Designing a nanobody against a Campylobacter ureolyticus DUF3168 protein

A phenylalanine near the end of a helix offered its ring to several binder side chains at once. It belonged to the target, a DUF3168 domain-containing protein from Campylobacter ureolyticus, and the binder was a 124-residue nanobody. No binding measurements entered this account; all structures and outcomes were computed.

Target sequence: MMIINLVKYLKDNLGIEFYPEIAPKSAKSPCGVYNIINESERISVNLGSFQTDFFIQIDIYTTSYKEAQIFKEKLKNALFGFERPIIALNFKESFEYDEYRLICEFESFE

Starting nanobody: QVQLVESGGGLVQAGGSLRLSCAASGFTSDDGPMGWYRQAPGKQRELVAAILTDGFINYGDSVKGRFTISRGNAKNTVYLQMNSLSVEDTAVYYCARWEWSSSGSGWETVRLYWGQGTQVTVSS

The two are predicted to dock like this:
């Protein structure tokens, strides 16, 4: 279960809680949110097996710019070291409603 | 053009050691994150070791304590020292590197590049 392993790995490496889809009202900053945007299967001719492709979004919410930049670097480092390759990684940052939001989209497979 | 060139693979007996090298060229930064992944027959590619720009190192669980990643003085080369090898380490080993770029839309994009791979075969 790649997503379960990923979320546990990110919690351990970043030291924050992660929630599916939306952070609850009681969530303490900083916190993370994860979404599986797409999950599909295909036959990998080169591997001779089925491959499951994932398109994932991770959001990190923080209350200061300095904290946001710290977690951006932590997330980049953690994703590079994840047990499955992370490809097509994209980041965007925004500031709304007195919160900094780091938006991270990527693909992986198993 | 960007290039990752692996070397040092081969046949080795169980309990033995090998050292892999990867040289990166054509990248815009000399100190991007680099690492090693491996793929055994019938399995998906998995992390072996990664070394990041700040020197932070991650290992795959199955290789912790046996394998050591290091970066060369020029920072565009990484090494993987593999000790206490077992038949379960038999795989094609791929060098990997991320490179960053910015778009005009406020997004940062990371590309993952792979080498051609080097075969490591551990006989019992």
């Amino acid at each position: 279960m790649m997503i379960i392993n990923l979320v546990k790995y990110l919690k351990d490496n970043l030291g924050i809680e992660f929630y599916p889809e939306i952070a609850p009202k009681s969530a303490k900053s900083p916190c993370g949110v994860y979404n599986i945007i797409n999950e599909s299967e295909r036959i990998s001719v080169n591997l001779g097996s089925f491959q499951t492709d994932f398109f994932i979004q991770i959001d990190i919410y923080t209350t200061s710019y300095k904290e946001a930049q710290i977690f951006k670097e932590k997330l980049k480092n953690a994703l590079f070291g994840f047990e499955r390759p992370i490809i097509a990684l994209n980041f965007k940052e925004s500031f709304e409603y007195d919160e900094y939001r780091l938006i991270c989209e990527f693909e992986s497979f198993e | 053009q960007v290039q990752l060139v692996e070397s040092g693979g081969g046949l080795v007996q169980a309990g033995g050691s090998l050292r892999l090298s990867c040289a990166a060229s054509g990248f815009t930064s000399d100190d991007g994150p680099m690492g090693w992944y491996r793929q055994a027959p019938g399995k998906q590619r998995e992390l072996v070791a990664a070394i990041l720009t700040d020197g932070f190192i991650n290992y795959g669980d199955s290789v912790k304590g046996r394998f050591t990643i290091s970066r060369g003085n020029a920072k565009n080369t990484v090494y993987l020292q593999m000790n206490s090898l077992s038949v379960e380490d038999t795989a094609v080993y791929y060098c990997a590197r991320w490179e960053w770029s910015s778009s005009g839309s406020g997004w940062e994009t990371v590309r993952l590049y792979w080498g051609q791979g080097t075969q490591v075969t551990v006989s019992s």

Residues were numbered sequentially along each chain, not by an antibody scheme. At the start, that phenylalanine, target F80, lay against binder P33 in CDR1, A50 and L52 in CDR2, and W98 in CDR3. CDR3 also paired its backbone with a target strand at L89 and F91, while the framework covered the target loop from F82 to P85. Each variant was made from the best design so far, called the baseline, and compared with it.

(1) The P33I and L52H variant was predicted to bind about as well as the baseline. In CDR1, isoleucine met target F80 as proline had. In CDR2, histidine kept leucine's packing against target N77 and F80 and added a hydrogen bond to N77. Binder Y37 and A50 lost their contacts with F80, which may have offset the gain. Neither change was kept.

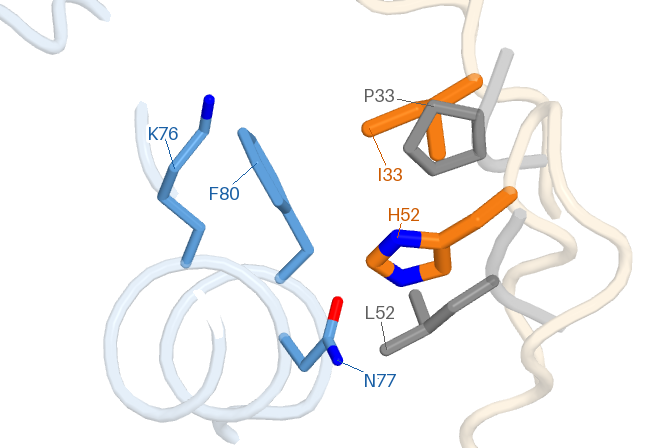
L52H and P33I are shown near target K76, N77 and F80, with old side chains gray, new ones orange and target residues blue. The close-ups each come from a single predicted structure, whose polar contacts are dashed; the text follows the consensus of the predictions, so the two can differ.

(2) In the model, W98R and V110S, both in CDR3, appeared to leave the nanobody better at binding. Arginine gave up tryptophan's packing against target L79 and I86, but stayed against F80 and L89 and hydrogen-bonded to the I86 backbone. Serine preserved the backbone pairing with target L89 and traded valine's packing for a side-chain hydrogen bond to that backbone, while its own backbone bonded to target N90. Accessible backbone groups here plausibly suited polar partners, although neither change was tested alone. Both entered the baseline.

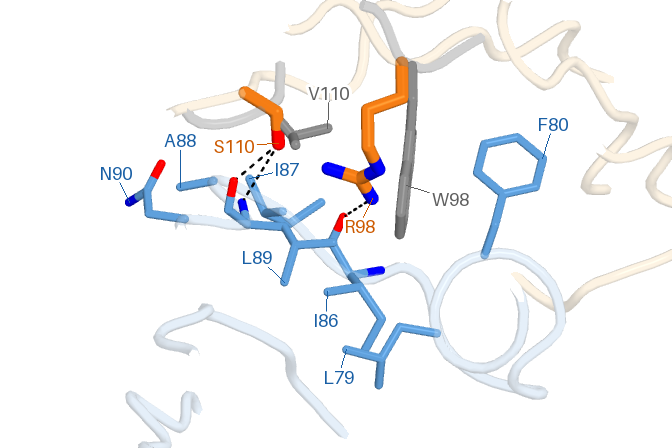
W98R and V110S are shown with target L79, F80, I86, L89 and N90.

(3) With W107Q in CDR3, the complex was expected to form about as readily as before. Tryptophan had spread across target N90, F91, K92, I103 and E105, whereas glutamine only grazed F91. The broad aromatic contact apparently contributed less than its size suggested. The baseline stood.

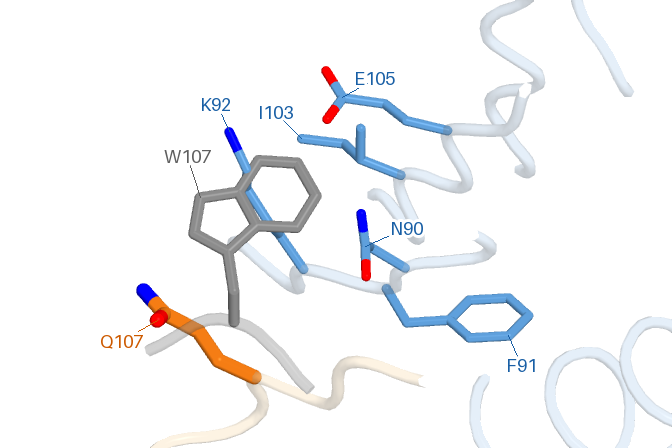
W107Q is shown with target N90, F91, K92, I103 and E105.

(4) Swapped into the baseline, D54H and W100R severely impaired predicted binding. Binder D54 in CDR2 had hydrogen-bonded to target N77, and W100 in CDR3 had rested on target K76, L89 and F91. The variant could not be placed reliably on the target, so its contacts were unknown. Arginine may have been unwelcome beside the positive K76, but D54H could also have contributed. Both were discarded.

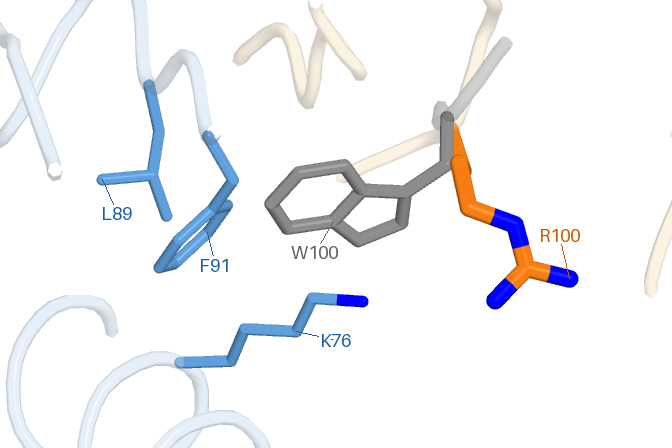
W100R is shown with target K76, L89 and F91.

(5) For the R98K and L112I variant, the prediction was weaker binding. Lysine still reached target F80 but lost arginine's contact with L89 and its hydrogen bond to the I86 backbone, perhaps because it was shorter and had fewer donor groups. Further along CDR3, isoleucine kept leucine's contact with target F80 and added I87. Binder S110 also lost its side-chain bond to target L89. The baseline was retained.

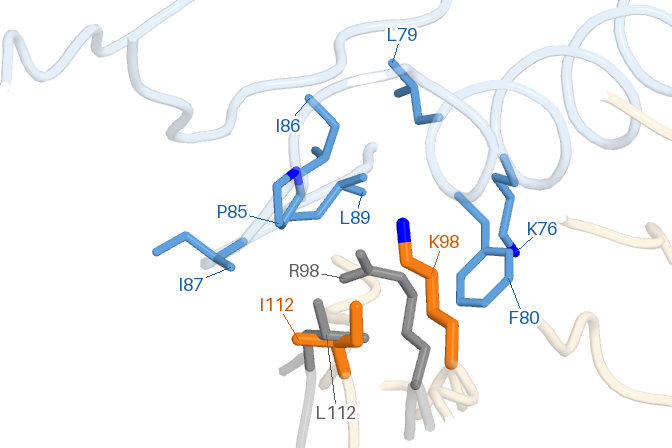
R98K and L112I are shown with target F80, I86, I87 and L89.

(6) A96F, at the base of CDR3, appeared in the model to make binding far worse. Alanine had scarcely reached target F80, and phenylalanine packed against it. However, binder Y37 and S110 lost their side-chain hydrogen bonds to the backbones of target F80 and L89, respectively, and binder R98 left L89. The added ring seemed to cost its neighbors more than it supplied, and it was dropped.

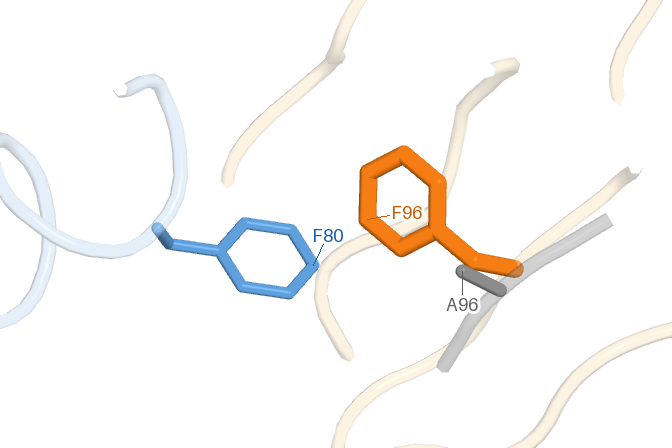
A96F is shown with target F80.

(7) When the binder carried N58V, E108M and L112F, its complex was predicted to form less readily. Valine in CDR2 largely lost asparagine's contact with target G81, while F112 kept target F80 and added I87. Methionine in CDR3 preserved the backbone pairing with target F91 but could not replace glutamate's salt bridges to K72 and K76. Losing that charge was a likely cost, though it was not isolated. None of the changes was kept.

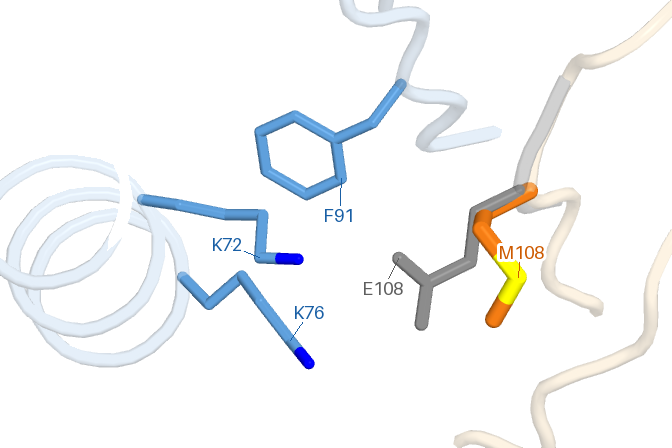
E108M is shown with target K72, K76 and F91.

(8) Introduced together, P33W, R98W and L112R sharply reduced computed binding. The original residues had all touched target F80, and R98 had also bonded to the target I86 backbone. No dependable bound arrangement emerged, so crowding around F80 remained only a possible explanation. The variant was set aside.

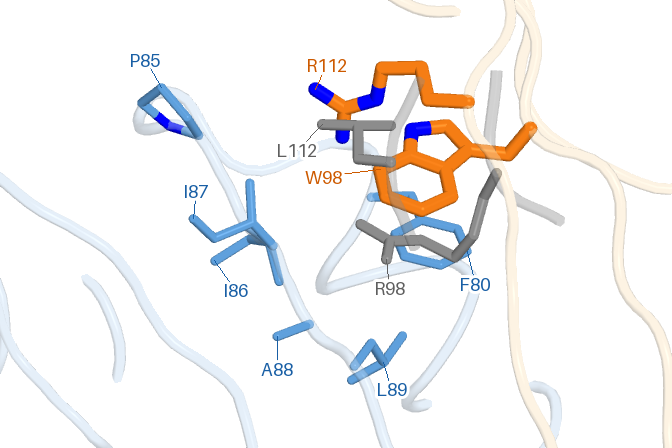
R98W and L112R are shown with target F80, I86, I87 and L89.

(9) The P33T, S110A and L112F variant was predicted to bind worse. Threonine and phenylalanine maintained contact with target F80, and the latter also reached I86. Alanine kept the backbone pairing with target L89 and packed there, but lacked serine's hydrogen-bonding hydroxyl. Binder R98 exchanged its bond to target I86 for bonds to K76 and N77. This rearranged polar network may have been less favorable, and the baseline stayed.

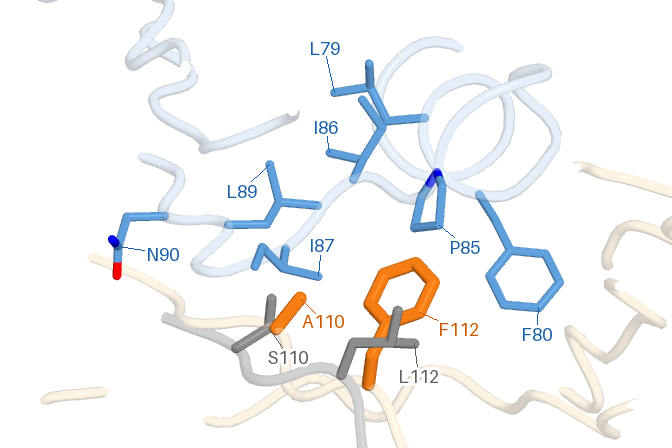
L112F and S110A are shown with target F80, I86, L89 and N90.

(10) In the model, R98W, S110N and R111K left the nanobody a poorer binder. Tryptophan recovered its packing against target L79 and I86 at the expense of the I86 backbone bond. Asparagine stayed paired with target L89 but did not reproduce serine's side-chain bond, suggesting that polarity alone was insufficient. Neither residue at CDR3 position 111 held a lasting target contact. The changes were discarded.

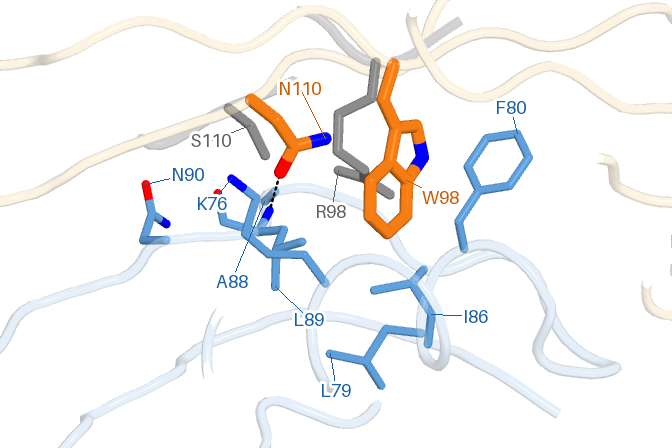
R98W and S110N are shown with target L79, F80, I86, L89 and N90.

(11) With R98K, S110A and L112I, the complex was expected to form far less readily. Lysine retained only target F80, alanine packed against target L89, and position 112 shifted from target F80 to I86. The side-chain hydrogen bonds to the I86 and L89 backbones both disappeared. They had also vanished in variant 5, so their loss did not by itself explain the larger decline. The baseline was unchanged.

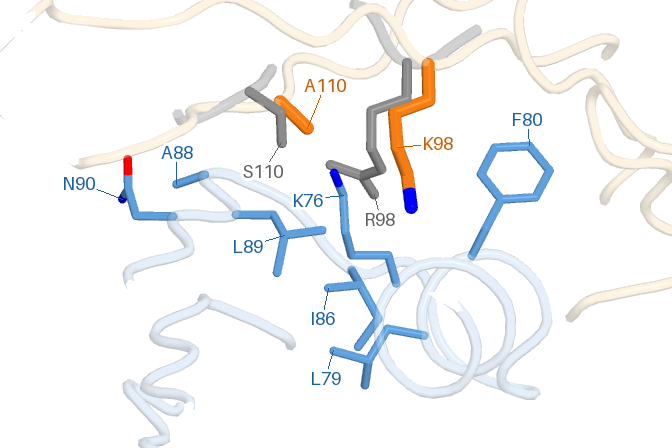
R98K and S110A are shown with target F80, I86, L89 and N90.

(12) Placed in the baseline, L52N greatly boosted predicted binding. Asparagine lay against target N77 and F80, as leucine had. Elsewhere in CDR2, F56 gained contact with N77, and N58 bonded to its backbone, while binder Y37 and R98 lost contacts with F80. A small amide may have let CDR2 settle against this polar part of the helix, although similar gains in variant 1 had brought no net benefit. L52N was carried forward.

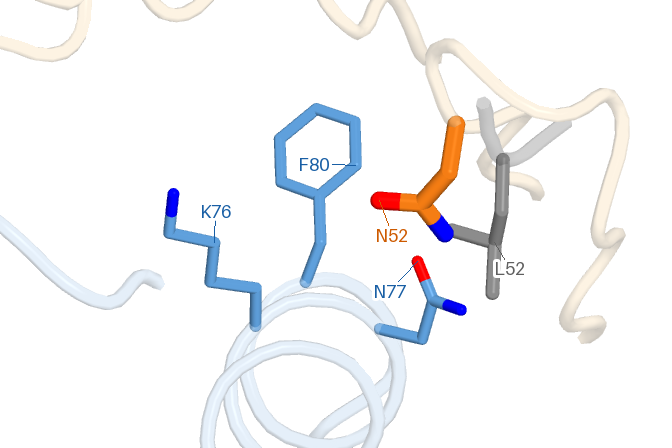
L52N is shown with target K76, N77 and F80.

(13) For the G35I and L112F variant, the prediction was much weaker binding. Isoleucine in CDR1 pressed against target F80, which glycine had hardly touched, while position 112 lost F80 and kept target I87. Binder N52 gained a hydrogen bond to target N77, but binder D54 and N58 lost theirs. Extra bulk near F80 may have displaced CDR2. Neither change was kept.

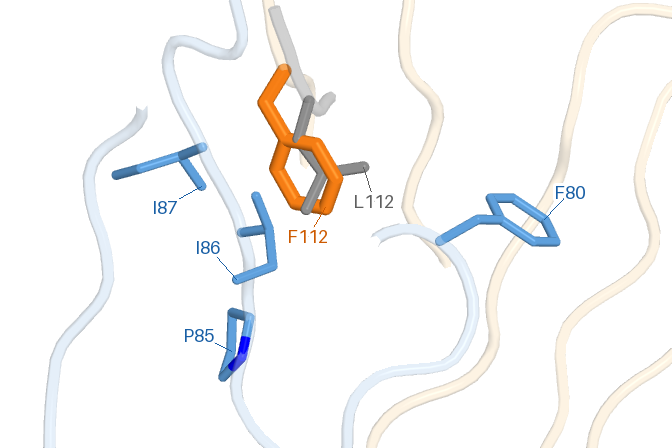
L112F is shown with target F80, P85, I86 and I87.

(14) A96Y, W100Y and W107Q appeared in the model to improve binding. Y96 packed against target F80 and hydrogen-bonded to its backbone, a bond unavailable to the side chain of alanine or the earlier phenylalanine. Y100 preserved tryptophan's contacts with target K76, L89 and F91, while Q107 retained only target K92. Framework Y37 gained bonds to the backbones of target F82 and R84. The Y96 hydroxyl offered a plausible explanation, but its effect was not isolated. All three changes entered the baseline.

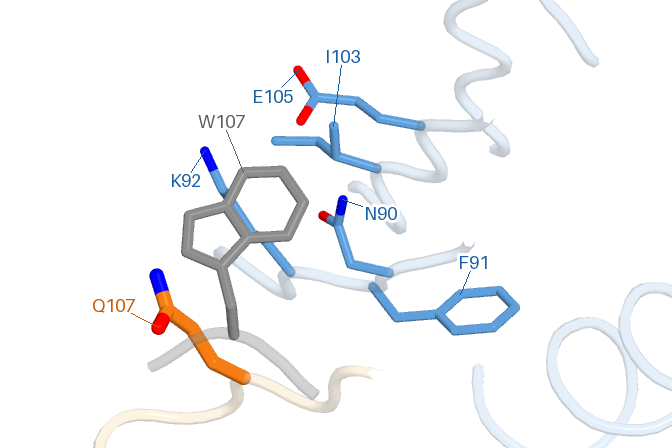
W107Q is shown with target N90, F91, K92, I103 and E105.

(15) Once the binder carried F56R and Y100L, its complex was predicted to form much less readily. Arginine in CDR2 only brushed target N77, where phenylalanine had packed. Leucine left tyrosine's site on target K76, L89 and F91 and met F80 instead. Flat rings probably fitted one or both surfaces better. The baseline was retained.

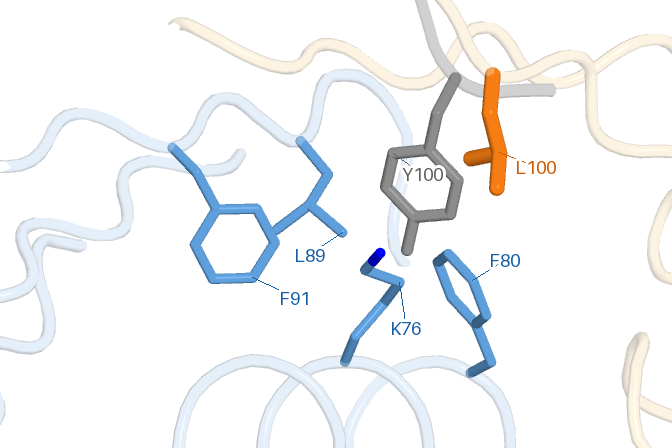
Y100L is shown with target K76, F80, L89 and F91.

(16) Swapped into the baseline, D54G, Y100R and S110E greatly impaired computed binding. D54 had only skimmed target N77, but Y100 had covered target K76, L89 and F91, and S110 had bonded to the L89 backbone. The model gave no trustworthy placement from which to read new contacts. Arginine at position 100 had accompanied the same result in variant 4, which cast suspicion on it without proving it responsible. The changes were dropped.

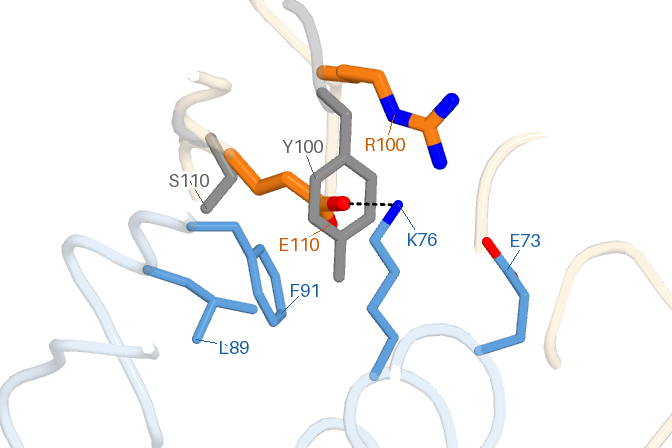
S110E and Y100R are shown with target E73, K76, L89 and F91.

The best design was variant 14, which carried L52N, A96Y, W98R, W100Y, W107Q and V110S. It was predicted to bind far better than the starting nanobody, and its interface was modelled with confidence.

Final nanobody: QVQLVESGGGLVQAGGSLRLSCAASGFTSDDGPMGWYRQAPGKQRELVAAINTDGFINYGDSVKGRFTISRGNAKNTVYLQMNSLSVEDTAVYYCYRREYSSSGSGQETSRLYWGQGTQVTVSS

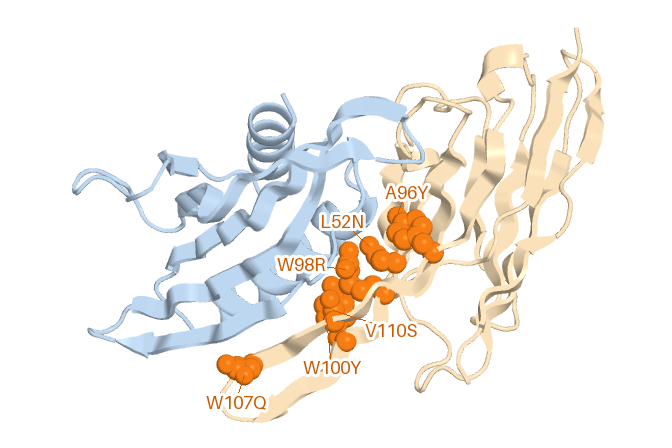
The whole final complex is shown with the target pale blue, the binder pale orange and side chains that differ from the start as orange spheres.

Overall, the predictions favored a binder that surrounded target F80 while hydrogen-bonding to the nearby target backbone. In CDR3, this meant tyrosine at 96 for target F80, arginine at 98 for target I86 and a small hydroxyl at 110 for target L89. They also favored an aromatic ring at binder position 100 and an acidic side chain at 108, facing target K72 and K76, although all these preferences came from combined changes. The clearest single gain was asparagine at binder position 52, beside target N77, whereas position 107 did not need a large ring. Framework Y37, Q44, L47 and W114 held the adjoining target loop.

The predictions disfavored added hydrocarbon bulk at binder positions 35 and 96, and variants that put arginine or leucine at 100 or replaced R98, E108, S110 or L112. Extra packing tended not to pay when hydrogen bonds to the target backbone were lost with nothing to replace them.